# Designing a nanobody against a DUF6898 domain protein

The target is a DUF6898 domain-containing protein from a Rhodospirillaceae bacterium, and the sequence used here may be just one domain of it.

Target sequence: MAKKESHGAIIEMITIGRYVKVTAVDTRTGIEASIVGDPRRGDRALREAGLLKLKYVMKKKAEDGRC

The binder is a nanobody (VHH) of 122 residues.

Starting binder sequence: QVQLVESGGGLVQAGGSLRLSCAASGSTSGINYTGWYRQAPGKQRELVAVIFSSGQTWYADSVEGRSTISSDNAKNTVYLQLSSLKPEDTAVYYCNAVSNSLRNLDNYYRYWGQGTQVTVSS

A model of the two together, with the target as the first chain:
Amino acid sequence: MAKKESHGAIIEMITIGRYVKVTAVDTRTGIEASIVGDPRRGDRALREAGLLKLKYVMKKKAEDGRC
Amino acid sequence: QVQLVESGGGLVQAGGSLRLSCAASGSTSGINYTGWYRQAPGKQRELVAVIFSSGQTWYADSVEGRSTISSDNAKNTVYLQLSSLKPEDTAVYYCNAVSNSLRNLDNYYRYWGQGTQVTVSS
């Protein structure tokens, strides 16, 4: 199940072979980001990495949109 | 390439129900999630519901408890069931699919349908 995070993002985690694909979607804008990570890091660390990637992508899009 | 076609919109009285369909064709195996958005005149487009390829779902507060998103993988179709409709639900509803691949997670492809009008009269 996708979980609602306190930062207004949806997180999905899927195990694919030896790694986990983490997808984060910002609920206000629909902007998405994905990473792959080592399942041995644990769910919390993987979730945080996905959110960090989403913040980066959103910052990048905001900068490009102002240009 | 993925093509999306929405259907199921129309005019309905308040309190009524509609089921919107989003039929996908083409290279659909790479779709990560499908979402429904809506845009009322003079307002910004808003995300209404999401279903991931894993089966996980999410709903905006404005429609939670009054909507259900689901998929029929055999038909490559995602449905949004709307019930207890209100005049505030009047909008053009768009489905959107997003894909990427493990080879390059930064390569996102977004596909949009042309939209289906939902009009709720009081």
């Amino acid at each position: 199940m996708a979980k609602k995070e306190s930062h207004g993002a949806i997180i999905e985690m899927i195990t694919i072979g030896r790694y986990v694909k983490v997808t984060a979607v910002d609920t206000r804008t629909g902007i998405e980001a994905s990473i792959v990570g080592d399942p041995r890091r644990g769910d919390r660390a993987l979730r945080e990495a996905g959110l960090l990637k989403l913040k980066y992508v959103m910052k990048k899009k905001a900068e490009d949109g102002r240009c | 390439q993925v093509q999306l076609v929405e259907s199921g919109g129309g005019l309905v009285q308040a309190g009524g129900s509609l089921r919107l369909s989003c039929a996908a064709s083409g290279s659909t195996s790479g779709i990560n999630y499908t979402g429904w958005y809506r845009q009322a005149p003079g307002k910004q487009r808003e995300l209404v519901a999401v279903i991931f390829s894993s089966g996980q779902t999410w709903y905006a507060d404005s429609v939670e408890g009054r909507s259900t998103i689901s998929s029929d993988n055999a038909k490559n179709t995602v449905y949004l069931q709307l019930s207890s409709l209100k005049p505030e639900d009047t909008a053009v509803y768009y489905c959107n699919a997003v894909s990427n691949s493990l080879r390059n997670l930064d390569n996102y492809y977004r596909y949009w349908g042309q939209g289906t009008q939902v009009t709720v009269s009081s």

The site lies mostly on the target's β-strands. It mixes hydrophobic residues (I10, I16, V25, I35, V36) with polar and charged ones (E12, K21, T23, E32, S34), and extends to T27 in a loop and K53 in a helix. Numbering runs sequentially along each chain rather than following an antibody scheme.

All structures and binding changes here are computational predictions, not experimental observations. Each variant makes one edit to the parent sequence, meaning the best design so far, and is compared with it.

## 1. F52V

Honestly, the F52V mutant looks like a large step backward in predicted binding. In the parent sequence, this CDR2 phenylalanine rests against target A2, I10, E12 and V25. With valine, the model cannot place the binder with confidence. A short, branched side chain probably cannot cover the surface that the ring spans. The edit is dropped.

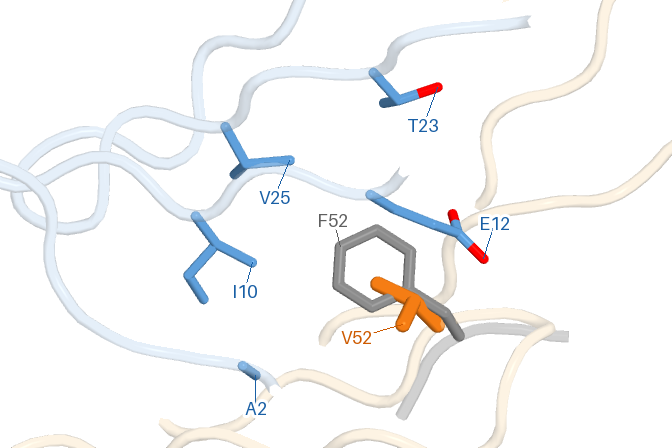
Binder F52V near target A2, I10, E12, T23 and V25, with the old side chain gray, the new one orange and target residues blue. Each close-up shows one of several predicted models, with close polar atoms joined by dashes; some don't hold up in repeat predictions, and the text doesn't count them.

## 2. T57W

The T57W variant is predicted to engage the target about as strongly as the parent sequence does. In CDR2, T57 only grazes target A2. Tryptophan leans on target M1 and forms a backbone-to-backbone hydrogen bond with A2, while binder Q56 loses its bond to the M1 backbone. Trading contacts at a chain end, which is often mobile, seems to gain little. T57 stays.

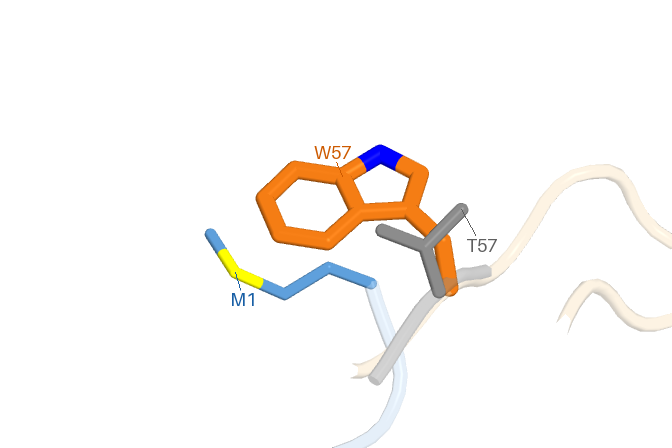
Binder T57W beside target M1.

## 3. L102W

Here's what L102W does to this binder: it lowers predicted affinity. This CDR3 leucine lies against target I16 and K21, whose long hydrocarbon stem can suit a nonpolar partner. The tryptophan variant yields no reliable complex, so we can only infer that its rigid double ring fits the spot poorly. Leucine is retained.

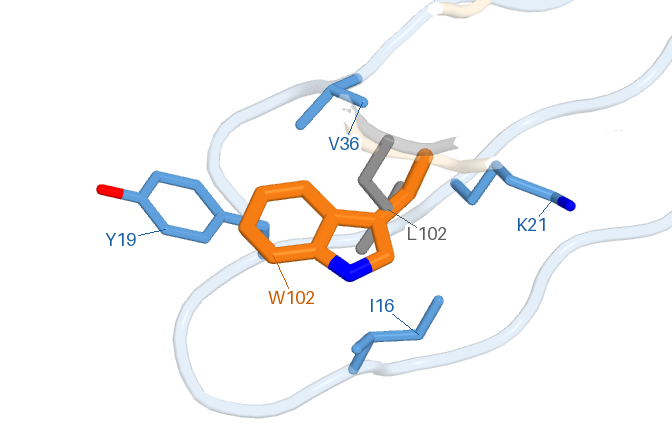
Binder L102W with target I16, Y19, K21 and V36.

## 4. Y108P

The modeled complex suggests that Y108P tightens binding relative to the parent sequence. In CDR3, Y108 contacts target E32 and A33 and hydrogen-bonds to the S34 backbone, whereas proline merely brushes E32. Elsewhere, binder Q56 switches its hydrogen bond from the backbone of target M1 to that of I11, binder L105 gains contact with target K21, and binder F52 loses target A2 and V25.

These exchanges do not obviously explain the gain. Proline restricts the backbone and may hold the loop in a favorable shape. Y108P joins the parent sequence.

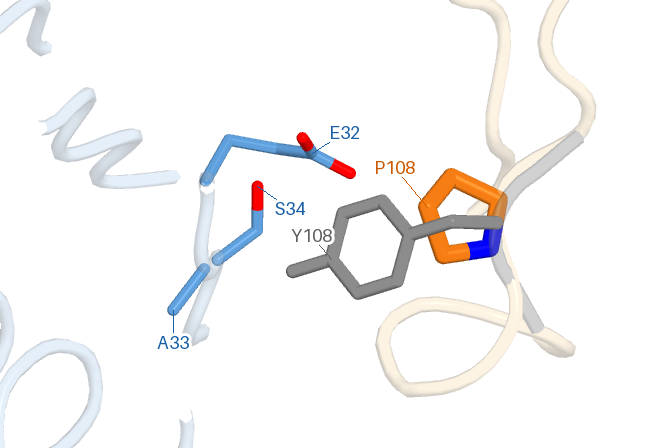
Binder Y108P with target E32, A33 and S34.

## 5. V98A

If the binder undergoes V98A, its complex with the target is expected to form far less readily. V98, in CDR3, sits against target E32, and with alanine no dependable binding arrangement emerges. Removing the valine's methyl groups may leave a gap at the interface or weaken support for the loop. V98 stays.

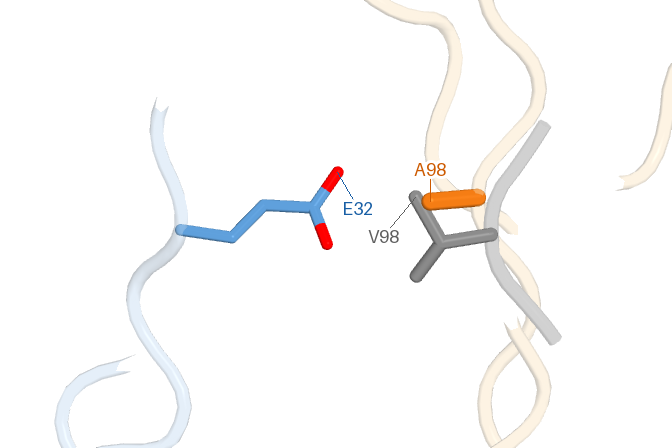
Binder V98A next to target E32.

## 6. L102Y

The L102Y mutant looks like a step backward in predicted affinity. In the current parent sequence, this CDR3 leucine touches target I16 and V36, both hydrophobic. Tyrosine leaves the binder's placement uncertain. As with tryptophan, a large, flat ring seems a poor substitute for a compact aliphatic group, and the edit is discarded.

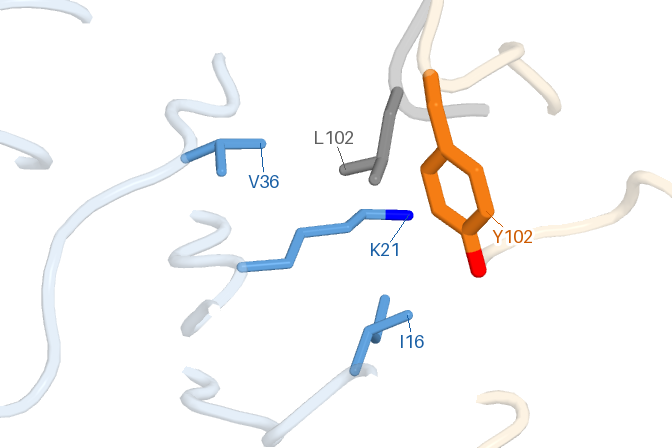
Binder L102Y with target I16, K21 and V36.

## 7. N32Y

The N32Y variant is predicted to engage the target less strongly than the parent sequence does. In CDR1, N32 hydrogen-bonds to target T23, while tyrosine simply rests against it. Binder F52 regains target A2, and binder Q56 touches target M1 but loses its bond to the I11 backbone. The added packing apparently does not repay the lost hydrogen bonds, so N32 stays.

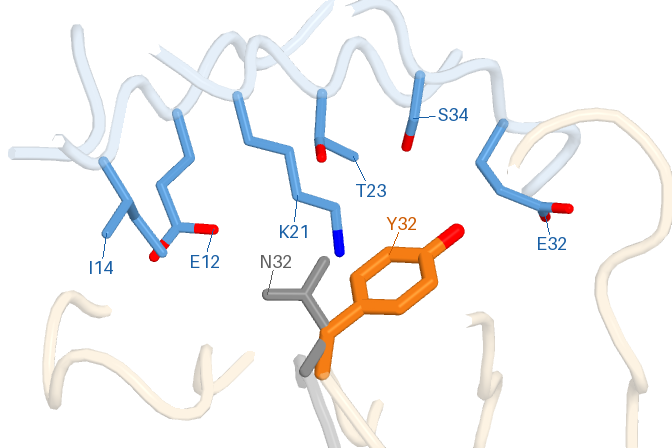
Binder N32Y among target E12, I14, K21, T23, E32 and S34.

## 8. L105R

Here's what L105R does in the prediction: it lowers affinity. This CDR3 leucine nestles against target K21, S34, I35 and V36. With arginine, the model finds no convincing way to dock the binder. A positive charge is plausibly unwelcome on a partly hydrophobic patch that already borders a lysine. The parent sequence keeps L105.

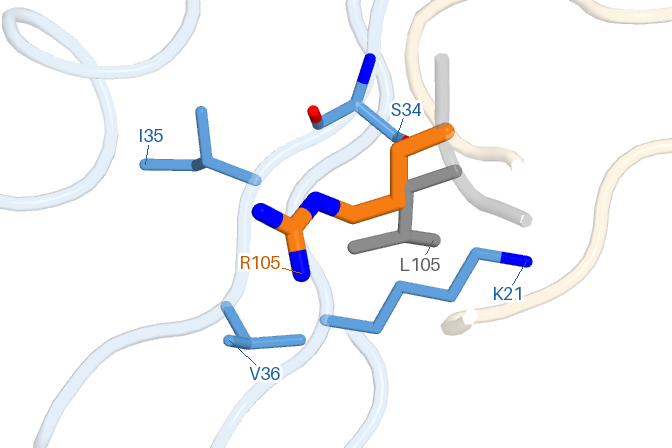
Binder L105R with target K21, S34, I35 and V36.

## 9. N100Q

The modeled complex suggests that N100Q strengthens binding over the parent sequence. At this CDR3 position, asparagine and glutamine both hydrogen-bond to target K21 and S34. Meanwhile, binder F52 recovers contact with target V25, and binder L105 loses target K21. Glutamine carries the same neutral amide one carbon farther out, which may let it reach the same partners with better geometry. N100Q is carried forward.

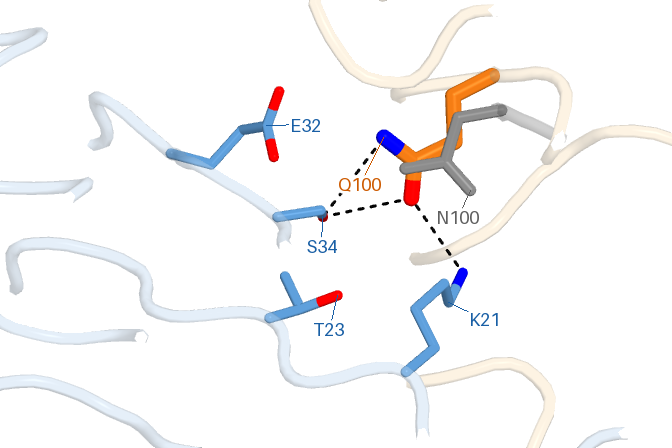
Binder N100Q with target K21, T23, E32 and S34.

## 10. T57I

If the binder undergoes T57I, the complex is expected to form about as readily as before. In this parent sequence, the CDR2 threonine has no lasting contact with the target, and isoleucine makes none either. Together with T57W, this suggests a tolerant position that adds little to the interface. T57 remains.

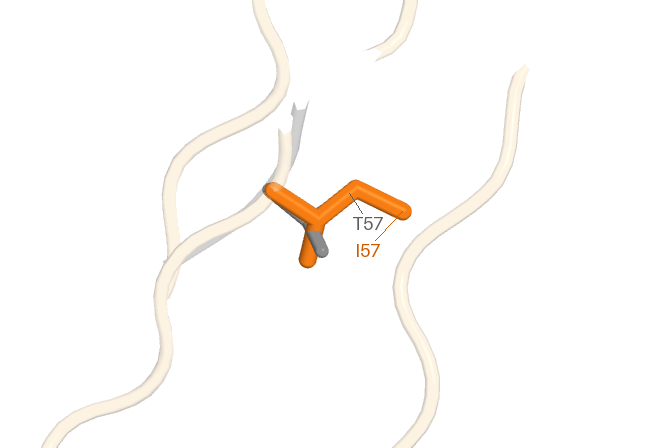
Binder T57I, with no target residue near enough to be drawn.

## 11. Y109K

Honestly, the Y109K mutant looks like an improvement in predicted binding. Neither tyrosine nor lysine at this CDR3 position touches the target consistently, and the only contact change is that binder L102 parts from target K21. The contacts do not explain the result, though an indirect effect on loop shape or charge is possible. Y109K enters the parent sequence.

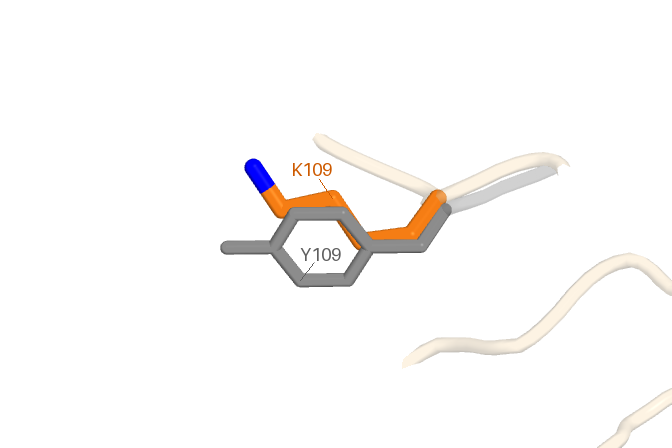
Binder Y109K, with no target residue within drawing range.

## 12. L102R

The L102R variant is predicted to engage the target much less strongly than the parent sequence does. The CDR3 leucine lies against target I16, but arginine finds no stable partner. Binder N32 and F52 both lose their contacts with target T23, and the hydrogen bond from binder Q56 moves from the backbone of target I11 to that of M13.

This pattern suggests that the binder shifts once the leucine is gone. All the replacements so far are larger and more polar than leucine, which apparently suits this hydrophobic spot better. L102 stays.

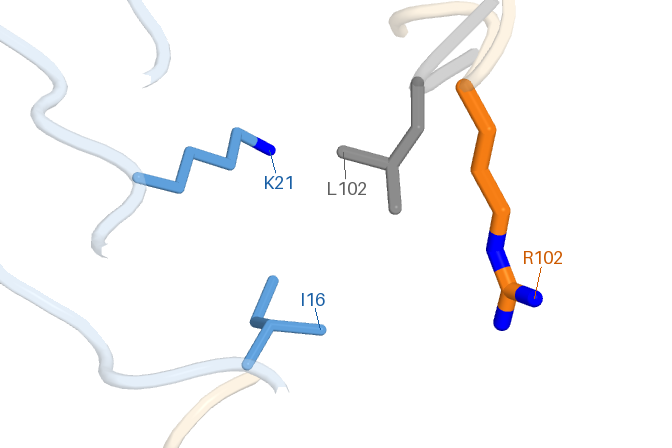
Binder L102R near target I16 and K21.

## 13. S54T

Here's what S54T does to this binder: it sharply lowers predicted affinity. In CDR2, serine and threonine both hydrogen-bond to target E12. However, binder N32 loses a bond to target K21 and binder F52 loses target T23, while binder Y37 gains contact with target G30. The extra methyl group may nudge the binder out of position, even though the local bond survives. The edit is dropped.

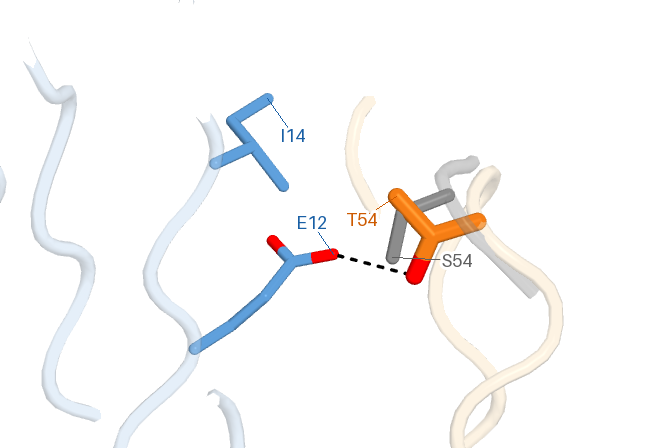
Binder S54T with target E12 and I14.

## 14. F52V

The modeled complex suggests that F52V, now made in the updated parent sequence, greatly loosens binding. The CDR2 ring here spans target I10, E12, T23 and V25, and valine again leaves the binder without a well-defined position. The edits adopted in CDR3 do not appear to relieve the need for this ring, so F52 stays.

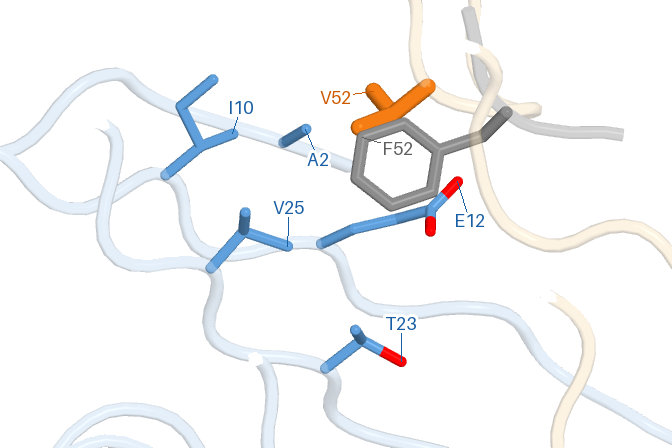
Binder F52V with target A2, I10, E12, T23 and V25.

## 15. Q100Y

If the binder undergoes Q100Y, the complex is expected to form much less readily. The CDR3 glutamine hydrogen-bonds to target K21 and S34. Tyrosine keeps neither bond and only presses against S34, while binder Q56 loses contact with target E12. A rigid ring probably cannot put its hydroxyl where the amide sits. Q100 is kept.

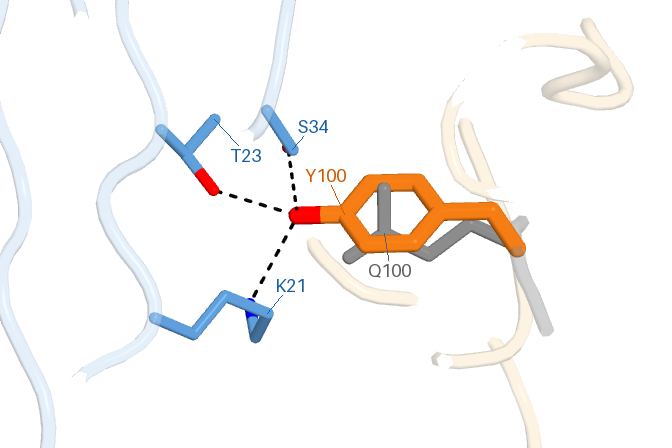
Binder Q100Y with target K21, T23 and S34.

## 16. Q100R

The Q100R mutant looks like a large step backward in predicted binding. Arginine forms a salt bridge with target E32 and both touches and hydrogen-bonds to S34, but it gives up glutamine's bond to K21. An amide can accept a hydrogen bond from lysine, whereas arginine cannot and carries the same charge as lysine. That mismatch may outweigh the new salt bridge, and the edit is discarded.

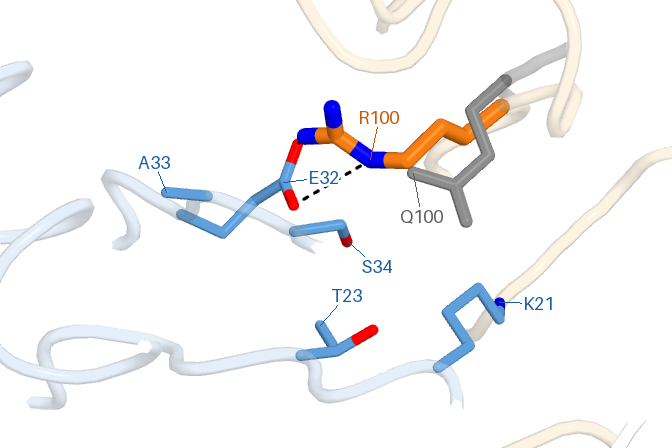
Binder Q100R among target K21, T23, E32, A33 and S34.

## 17. F52L

The F52L variant is predicted to engage the target far less strongly than the parent sequence does. Leucine keeps this CDR2 position's contacts with target I10 and E12 but loses T23 and V25. Binder Y33 gains a hydrogen bond to the target G30 backbone. Binder S54 now presses on target E12 and bonds to it through the backbone, while binder Q56 loses contact with E12. Hydrophobicity alone seems insufficient without the ring's breadth. F52 stays.

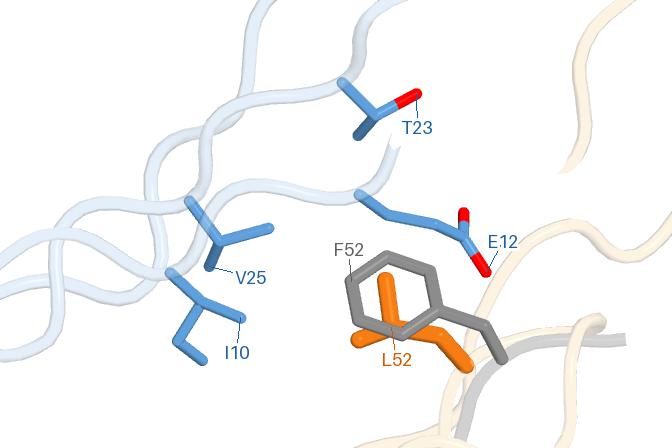
Binder F52L with target I10, E12, T23 and V25.

## 18. F52H

Here's what F52H does in the prediction: it greatly lowers affinity. Histidine replaces the CDR2 ring that covers target I10, E12, T23 and V25, and no trustworthy complex results. It is aromatic, but smaller and more polar than phenylalanine. Taken with valine and leucine, this suggests that the position needs both breadth and hydrophobicity. The parent sequence is unchanged.

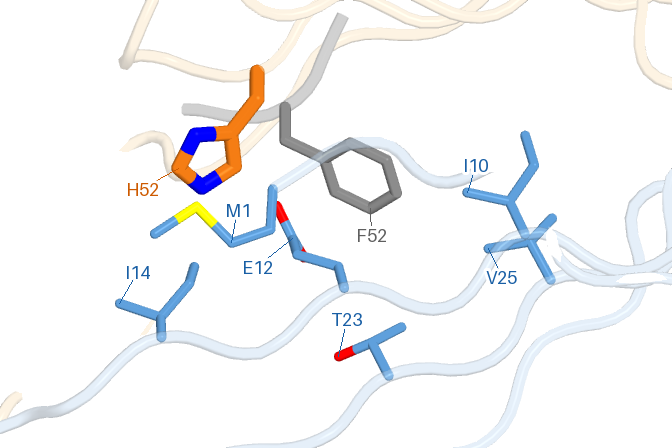
Binder F52H with target M1, I10, E12, I14, T23 and V25.

## The resulting design

The best design carries Y108P, N100Q and Y109K, all in CDR3. It is predicted to bind far better than the starting binder, and its interface is modeled with confidence.

Final binder sequence: QVQLVESGGGLVQAGGSLRLSCAASGSTSGINYTGWYRQAPGKQRELVAVIFSSGQTWYADSVEGRSTISSDNAKNTVYLQLSSLKPEDTAVYYCNAVSQSLRNLDNPKRYWGQGTQVTVSS

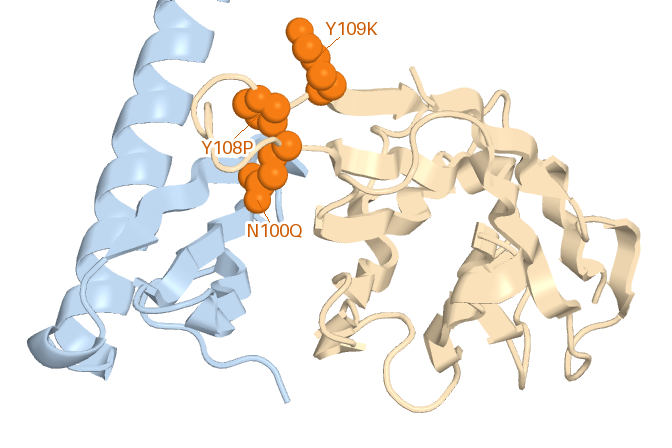
The whole final complex, with the target pale blue, the binder pale orange and the side chains that differ from the start as orange spheres.

## What this target wants from a binder

The predictions favor a broad hydrophobic ring at binder position 52, covering target I10, E12, T23 and V25. They also favor aliphatic side chains in CDR3: V98 against target E32, L102 against I16, and L105 against S34 and I35.

The favored polar contacts come from neutral side chains of the appropriate length. Binder N32 bonds to target K21 and T23, S54 to target E12, and Q100 to target K21 and S34. Proline at 108 and lysine at 109 are preferred to tyrosine, possibly for indirect reasons, while position 57 seems indifferent.

Other modeled contacts are not tested by any edit. Binder Y33, L47, V50 and W58 cover target I10, V25, T27 and E32 between them, and Q56 bonds to the target I11 backbone. Binder D106 and R110 form salt bridges with target K53 and E32, respectively.

The predictions argue against smaller side chains at binder positions 52 and 98, threonine at 54, bulky rings at 32, 100 and 102, and arginine at 100, 102 and 105. On this surface, they favor preserving the fit of the existing contacts over adding bulk or charge to them.